Target, the UPF0358 protein SSP1677: MEKNQKINNAAYDQLNKDADRILQLIKVQMDNLTLPQCPLYEEVLDTQMFGLQKEVDFAVQLGLVDREVGKDLMLRLEKELSKLHDAFTNV

Starting nanobody (VHH): QLQLQESGPGLVKPSETLSLTCTVSGGSISLGWYYWGWIRQPPGKGLEWIGHISAGGDTDYNPSLENRVTISVDTSKNQFSLKLSSVTAADTAVYYCARELPISGGIDHRGQGTLVTVSS

Modelled complex:
């Protein structure tokens, strides 16, 4: 129990740290909508989202993180990315 | 920025294969968070999802069409394609290619659409 709980907590904590890095990238773009856009920012965000999804899939397959918890984490990021896309089209 | 453009014949004879290509510009399909999908709208009817493919080649198809549908990706050309075999007049529709959001299932980008008519 204690070792399994520590491993599960560490996996969840790592996923949240990686998600926070992506959120920071989204926030930088949101804070800089009026500046010339880096032409590669969407490819960077695409790569980061893809990589995090693979981490979540791995953690769920090993039973370290519940499937619904992983889905909710990814859904929150997807919503923030959609807000960025919407904000960019309105500038 | 990101643009999707359908191309292919607008007229297909019954029993032949409908073949469309979607060219993606202003973004890359090779770094695969998104799904790349095909939808269609028959005249006077609602939208019908046909299927999608990931950059890695993983496909999912509408069960009602799956026996006749092949979706493929060519990441070196930044394109994905649709083949629909054994077409009938019921397959006449405006066909759209689209970028799908993996978690929510929505479409955040769609092409202008191309009318494909199945006629003798």
């Amino acid at each position: 129990m204690e070792k399994n709980q520590k491993i599960n907590n560490a996996a969840y904590d790592q996923l949240n740290k990686d998600a926070d890095r992506i959120l920071q990238l989204i926030k930088v773009q949101m804070d800089n909508l009026t500046l010339p856009q880096c032409p590669l920012y969407e490819e960077v965000l695409d790569t980061q989202m893809f990589g995090l999804q693979k981490e979540v899939d791995f953690a769920v397959q090993l039973g370290l993180v519940d499937r619904e918890v992983g889905k909710d984490l990814m859904l929150r990021l997807e919503k923030e990315l959609s807000k960025l896309h919407d904000a960019f089209t309105n500038v | 920025q990101l643009q999707l453009q359908e191309s292919g014949p607008g007229l297909v004879k019954p029993s032949e294969t409908l073949s469309l290509t979607c060219t993606v510009s202003g973004g890359s399909i090779s770094l695969g968070w998104y799904y790349w999908g095909w939808i269609r709208q028959p005249p006077g009817k609602g939208l019908e999802w046909i299927g999608h493919i990931s950059a890695g080649g993983d496909t999912d198809y509408n069960p009602s069409l799956e026996n006749r549908v092949t979706i493929s990706v060519d990441t070196s050309k930044n394109q994905f394609s649709l083949k629909l075999s054994s077409v009938t007049a019921a397959d006449t529709a405006v066909y759209y290619c689209a970028r799908e959001l993996p978690i929510s299932g929505g479409i955040d980008h769609r092409g202008q659409g191309t009318l494909v008519t199945v006629s003798s």

The site is a helical surface of the target where the acidic residues E42, D46 and E78 accompany the nonpolar M49, F50, M74 and L75. From the nanobody's CDR1, W33 lies against much of this patch and Y34 touches target D46. From CDR3, R99 forms a salt bridge with target E42, while L101, I103 and S104 gather around target E78.

Residues are numbered sequentially along each chain, not by an antibody scheme. All structures and outcomes here come from computer prediction, and none from experiment. Each mutant is compared with the parent sequence, meaning the best design up to that point.

## Mutant 1: S104L

S104L is predicted to be strongly deleterious. In the parent sequence, this CDR3 serine hydrogen-bonds to target E78 through both backbone and side chain. Leucine has no hydroxyl to offer the carboxylate, which may explain the loss, but the mutant's placement is too uncertain for its contacts to be read. S104 stays.

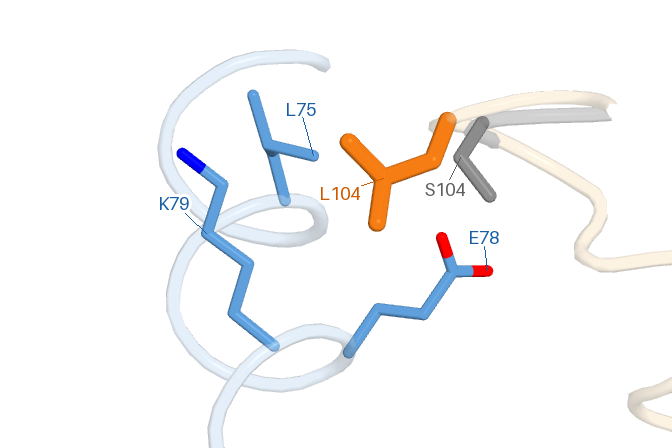
S104L near target L75, E78 and K79, with the old side chain in gray, the new one in orange and target residues in blue. Throughout, dashed lines are the polar contacts of just the one model drawn; the text counts only contacts that most of the models share.

## Mutant 2: G32D

Predicted affinity decreases with G32D. The CDR1 glycine only grazes target D46 and F50. Aspartate gains a backbone hydrogen bond to D46 but brings its own negative charge close to that residue, and the repulsion probably outweighs the bond. The replacement is dropped.

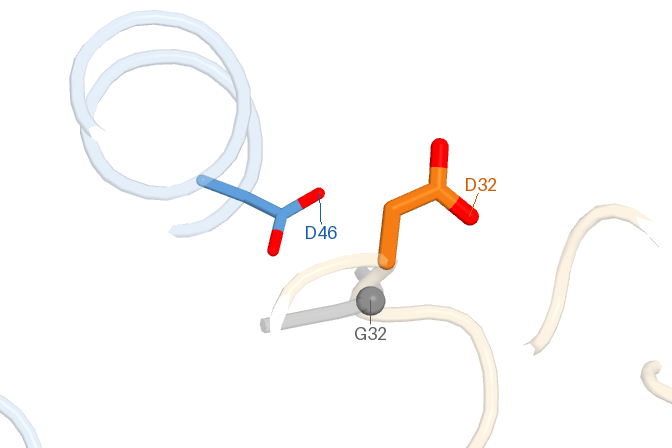
G32D beside target D46, with the old binder laid onto the new pose.

## Mutant 3: L101F

L101F is predicted to boost binding. Leucine at this CDR3 position rests only on target E78, whereas phenylalanine keeps that contact and extends along the helix to L81, S82 and H85. The broad ring likely covers surface that leucine cannot reach. This mutant becomes the parent sequence.

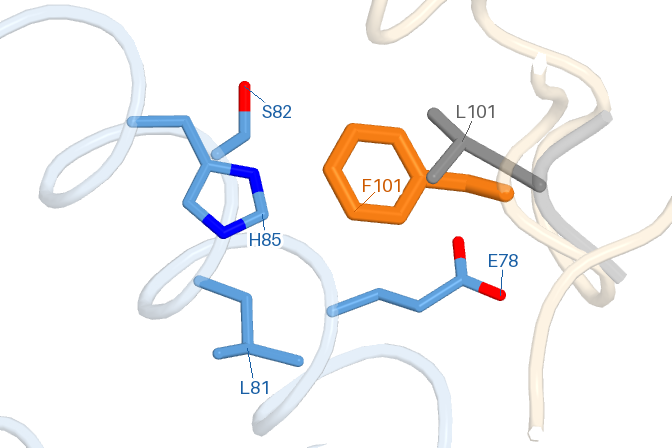
L101F with target E78, L81, S82 and H85.

## Mutant 4: W33Y

W33Y comes out ahead in the prediction. Like tryptophan, tyrosine makes a backbone hydrogen bond to target D46 and lies against M49, F50, Q53, M74 and E78. It adds a hydrogen bond to E78 and gives up packing against D46, while binder I103 loses touch with target K71.

The smaller ring may simply fit this spot better, so the gain cannot be assigned to the new bond on this evidence. W33Y is carried forward with L101F.

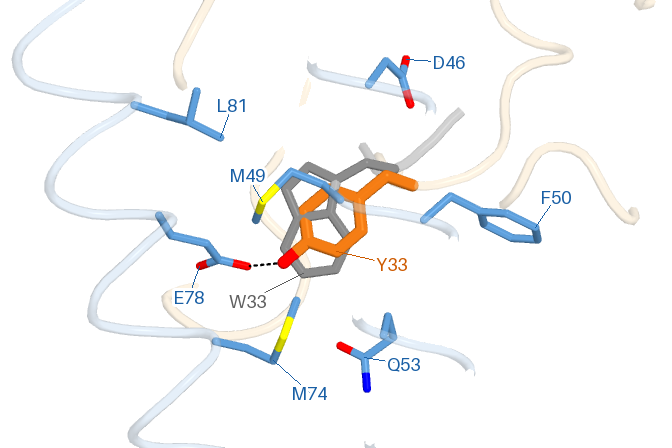
W33Y among target D46, M49, F50, Q53, M74 and E78.

## Mutant 5: G32R

G32R is predicted to stabilize the complex. Where glycine hardly met the target, arginine leans on F50 and forms a backbone hydrogen bond to D46. Elsewhere, binder L31 gains contact with target E42, binder I103 regains target K71, and binder Y34 leaves target D46.

Aspartate made the same backbone bond, so the advantage plausibly lies in covering F50 without putting a negative charge beside D46. The parent sequence now carries G32R + W33Y + L101F.

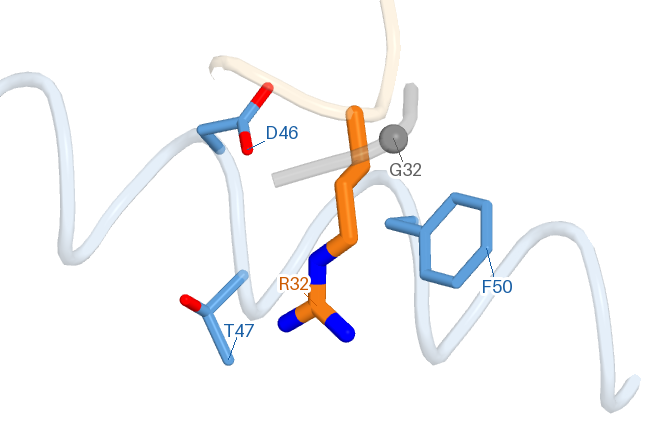
G32R with target D46, T47 and F50.

## Mutant 6: H109Y

H109Y is predicted to be neutral. Histidine, near the end of CDR3, only brushes target H85, and tyrosine settles against it more fully. An added contact need not bring a gain, perhaps because this one is peripheral. H109 is retained.

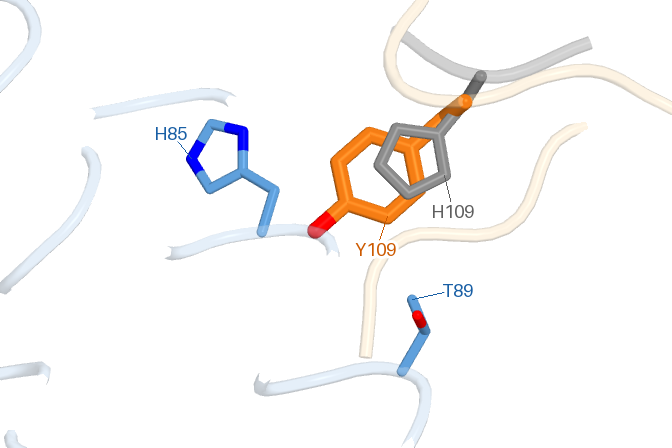
H109Y near target H85 and T89.

## Mutant 7: Y33V

With Y33V, predicted affinity decreases sharply. Valine keeps the backbone bond to target D46 and the contact with M49, but loses tyrosine's hold on M74 and E78. Binder L31 also parts from target E43.

Binder R32 picks up a salt bridge to target D46 and a hydrogen bond to T47, yet these do not compensate. A short, branched side chain seems unable to span the site as a ring does, and Y33 stays.

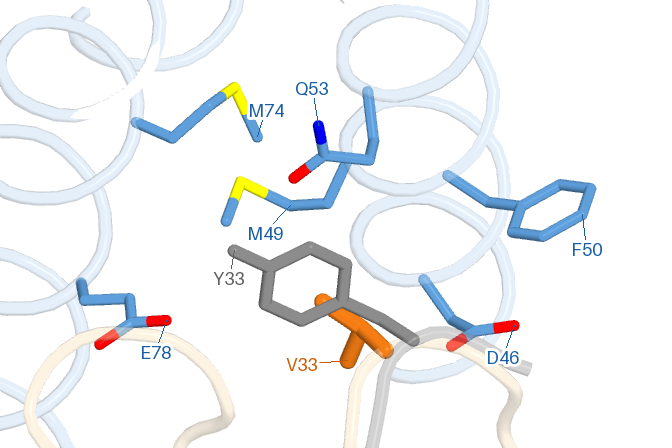
Y33V among target D46, M49, F50, Q53, M74 and E78.

## Mutant 8: F101Y

F101Y leaves predicted affinity essentially unchanged. In the current parent sequence, phenylalanine lies along target E78, L81 and S82. Tyrosine does likewise, and also touches and hydrogen-bonds to H85. The shared ring appears to do the useful work, since a new hydrogen bond often just replaces one made with water. F101 is kept.

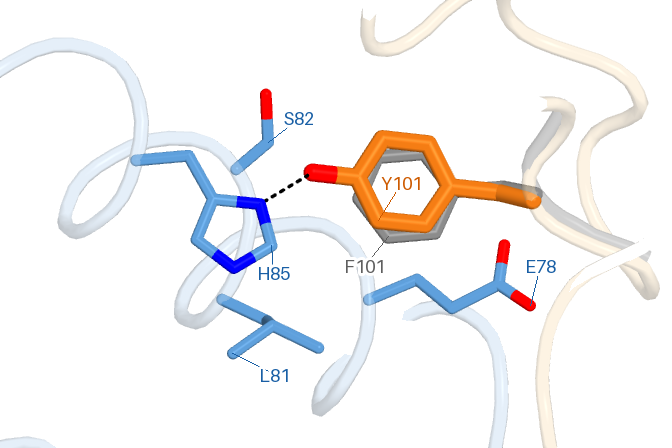
F101Y with target E78, L81, S82 and H85.

## Mutant 9: Y33I

Y33I comes out far behind in the prediction. Isoleucine retains the backbone bond to target D46 and nestles against D46, M49 and F50, but tyrosine's contacts with M74 and E78 disappear. Binder R32 again gains links to target D46 and T47.

Together with valine, this suggests that hydrophobicity is not enough at position 33 without the reach and flat shape of a ring. The parent sequence stands.

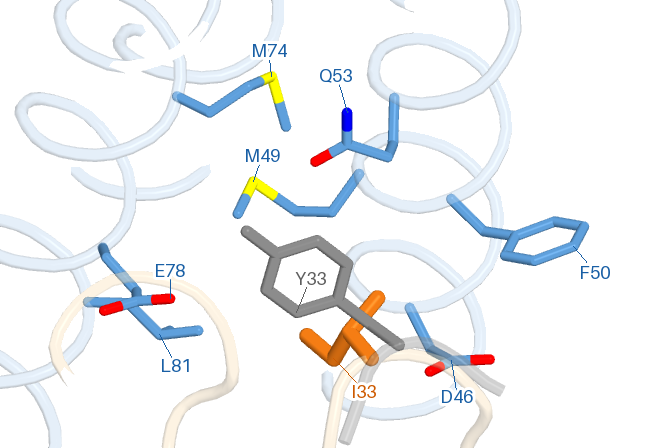
Y33I among target D46, M49, F50, M74 and E78.

## Mutant 10: Y33D

Y33D is predicted to destabilize the complex severely. Tyrosine connects target D46 and M49 with M74 and E78, whereas aspartate finds no consistent partner and the nanobody adopts a different pose. Removing the ring and introducing a carboxylate between two acidic residues probably both contribute. The mutant is discarded.

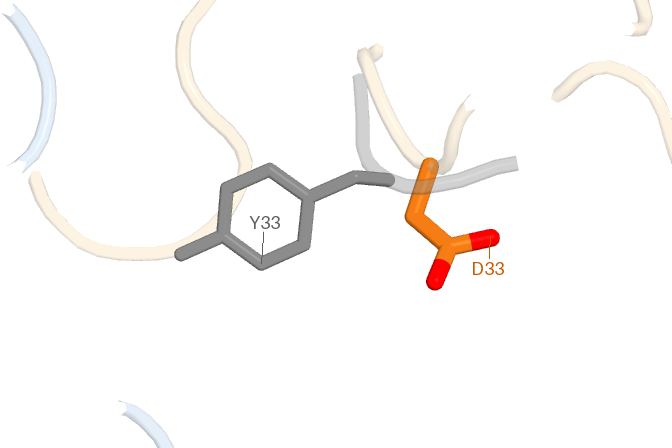
Y33D, with the old binder laid onto the new pose and no target residue near enough to be drawn.

## Mutant 11: I103M

I103M comes out level with the parent sequence in the prediction. Both side chains at this CDR3 position contact target M74, L75 and E78, and the backbone bond to E78 persists. Methionine exchanges target K71 for Q53, apparently an even trade, so I103 remains.

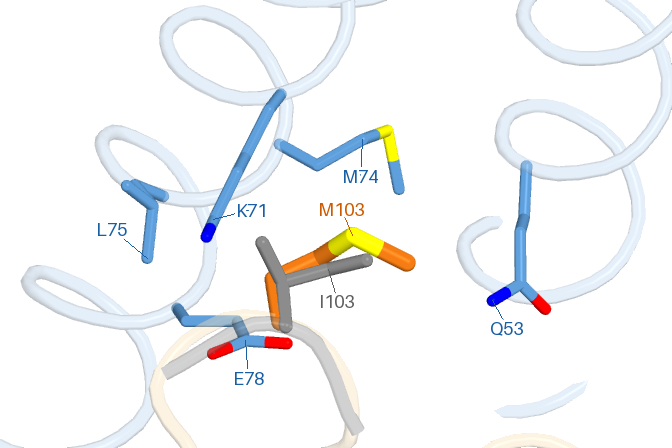
I103M with target Q53, K71, M74, L75 and E78.

## Mutant 12: Y33F

The predicted effect of Y33F is neutral. Phenylalanine preserves the backbone bond to target D46 and the packing against M49 and E78. It loses the M74 contact and the hydrogen bond to E78, while picking up F50 and Q53.

Because this replacement removes only the hydroxyl, it suggests that the six-membered ring supplies most of tyrosine's value. The parent sequence keeps Y33.

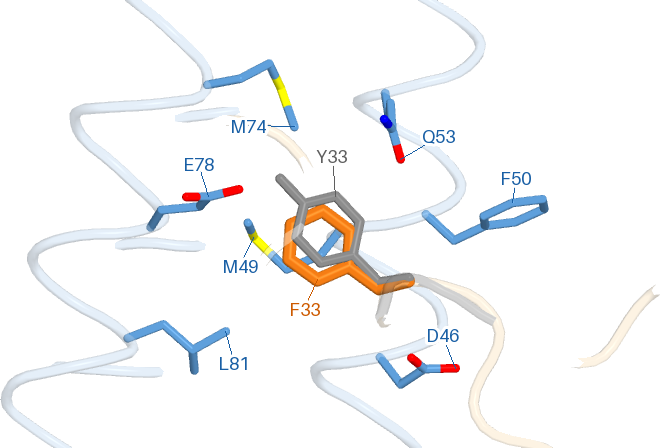
Y33F among target D46, M49, F50, Q53, M74 and E78.

## Mutant 13: L31H

L31H is predicted to diminish binding. The CDR1 leucine sits against target E42, E43 and D46. Histidine instead hydrogen-bonds to E42 and touches H85, and the pose shifts. Binder Y33 gains packing against target D46, L81 and H85, but binder R32 and Y33 both lose their backbone bonds to D46, and R32 comes away from target F50.

Leucine may therefore help seat the loop so that its neighbours can make those bonds. It is retained.

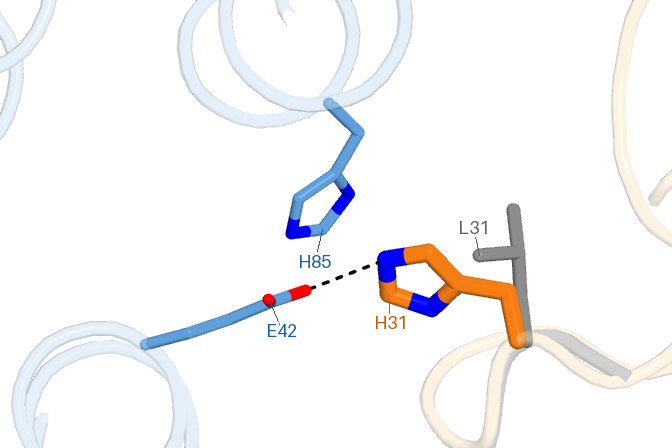
L31H with target E42 and H85, the old binder laid onto the new pose.

## Mutant 14: R32N

Predicted affinity holds steady with R32N. Asparagine reproduces both of arginine's interactions, the backbone bond to target D46 and the contact with F50. A positive charge thus seems unnecessary here, despite the acidic surroundings. R32 stays in the parent sequence.

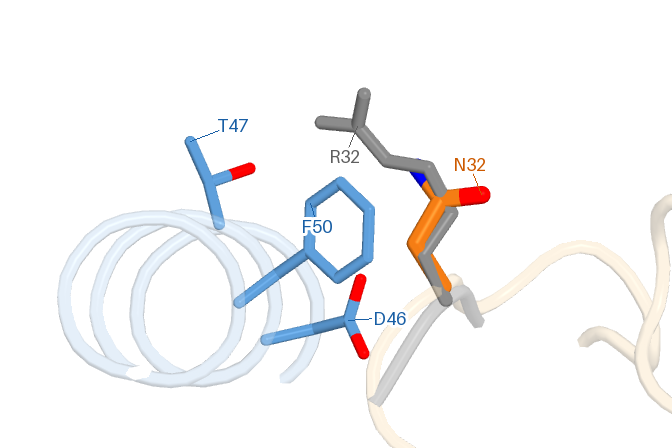
R32N with target D46, T47 and F50.

## Mutant 15: R32F

R32F is also predicted to be neutral. Phenylalanine keeps the same backbone bond to target D46 and rests on F50, although binder L31 loses its contact with target E43. Basic, polar and aromatic residues all fare alike at position 32, which supports the idea that these shared contacts matter more than side-chain class. The replacement is not adopted.

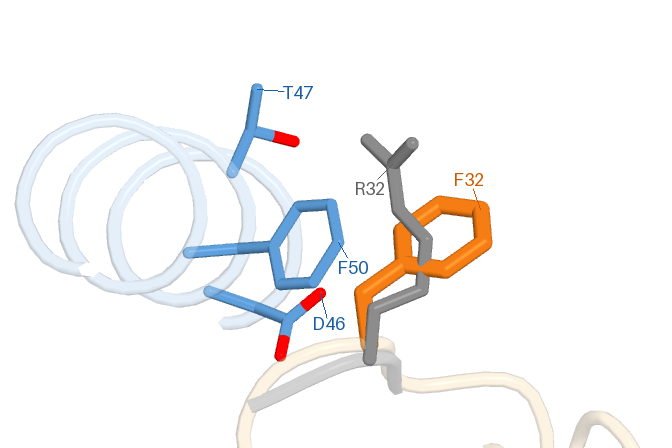
R32F with target D46, T47 and F50.

## Mutant 16: Y34H

Y34H is predicted to be deleterious. In the parent sequence, this CDR1 tyrosine lies against target H85. Histidine forms a hydrogen bond to target D46 instead, and binder L31 loses contact with target E42. The new polar link apparently does not repay the lost packing, so Y34 is kept.

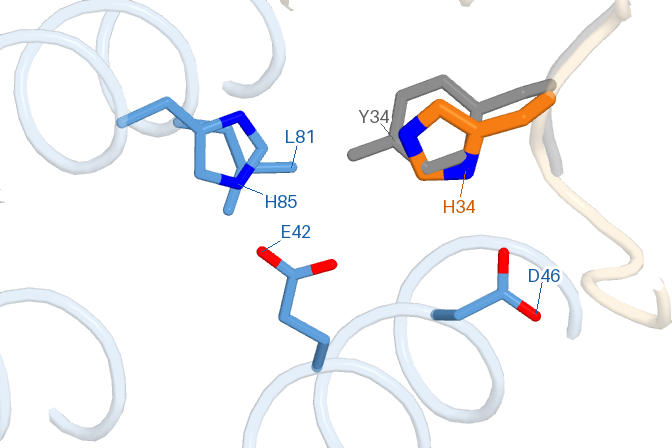
Y34H with target E42, D46, L81 and H85.

## Mutant 17: I103K

I103K makes no appreciable difference to predicted binding. Like methionine, lysine keeps the backbone bond to target E78, contacts M74, L75 and E78, and swaps K71 for Q53. Its long hydrocarbon stem can probably stand in for isoleucine, with no evident benefit from the charge. The parent sequence is unchanged.

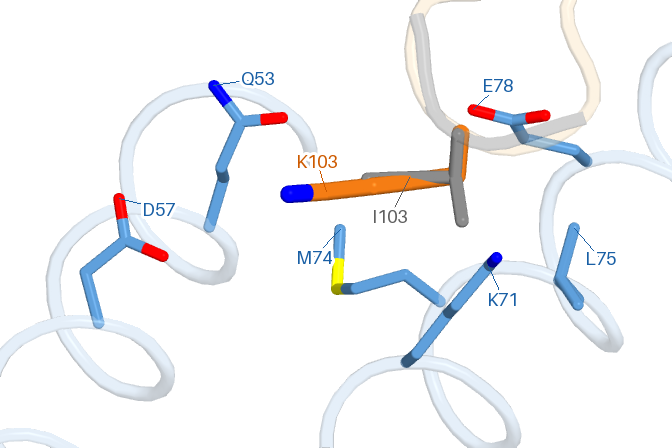
I103K with target Q53, D57, K71, M74, L75 and E78.

## Mutant 18: I103D

I103D is predicted to diminish binding greatly. Aspartate retains the backbone bond to target E78, but of isoleucine's packing partners only M74 is left, and the new carboxylate sits close to that of E78. Since lysine is tolerated, the likely trouble is a negative charge on a side chain too short to cover the patch. I103 stays.

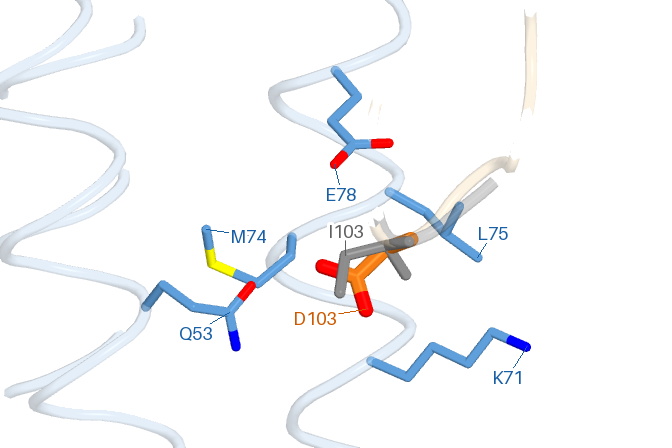
I103D with target Q53, K71, M74, L75 and E78.

## The resulting design

The best design of the series carries G32R + W33Y + L101F. It comes out far ahead of the starting nanobody in the prediction, and its interface is modelled with confidence.

Final sequence: QLQLQESGPGLVKPSETLSLTCTVSGGSISLRYYYWGWIRQPPGKGLEWIGHISAGGDTDYNPSLENRVTISVDTSKNQFSLKLSSVTAADTAVYYCAREFPISGGIDHRGQGTLVTVSS

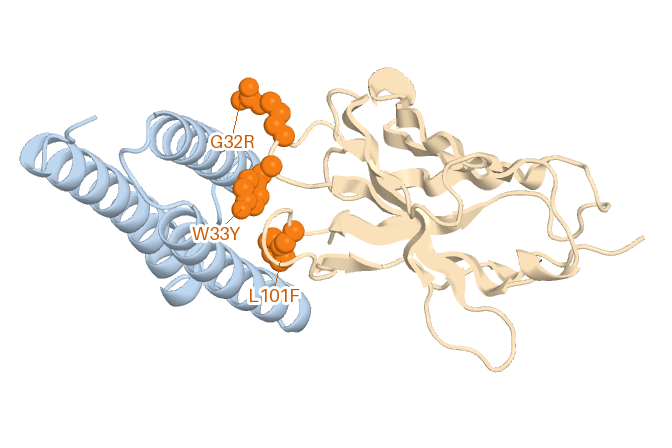
The whole final complex, with the target in pale blue, the binder in pale orange and the side chains that differ from the start as orange spheres.

## What this target wants from a binder

The predictions favor a binder that bridges target D46 and E78 and covers the nonpolar surface between them. Binder position 33 is central and does best with a single aromatic ring, tyrosine or phenylalanine. Either ring also suits position 101, along target E78, L81 and S82. Position 32 benefits from a non-acidic side chain that reaches target F50, and position 103 from one with enough hydrocarbon to lie on target M74 and L75, as isoleucine, methionine and lysine do.

Binder L31, Y34 and S104 are each preferred to the one alternative tried. The final model also links binder R99 to target E42, binder D108 to target H85, and framework Q1 to the backbone of target F88, though no mutant tests their importance.

The predictions disfavor aspartate at binder positions 32, 33 and 103, branched aliphatic residues at 33, and changes that pull the CDR1 backbone away from target D46. On this surface they reward well-fitted packing more consistently than extra hydrogen bonds or positive charge.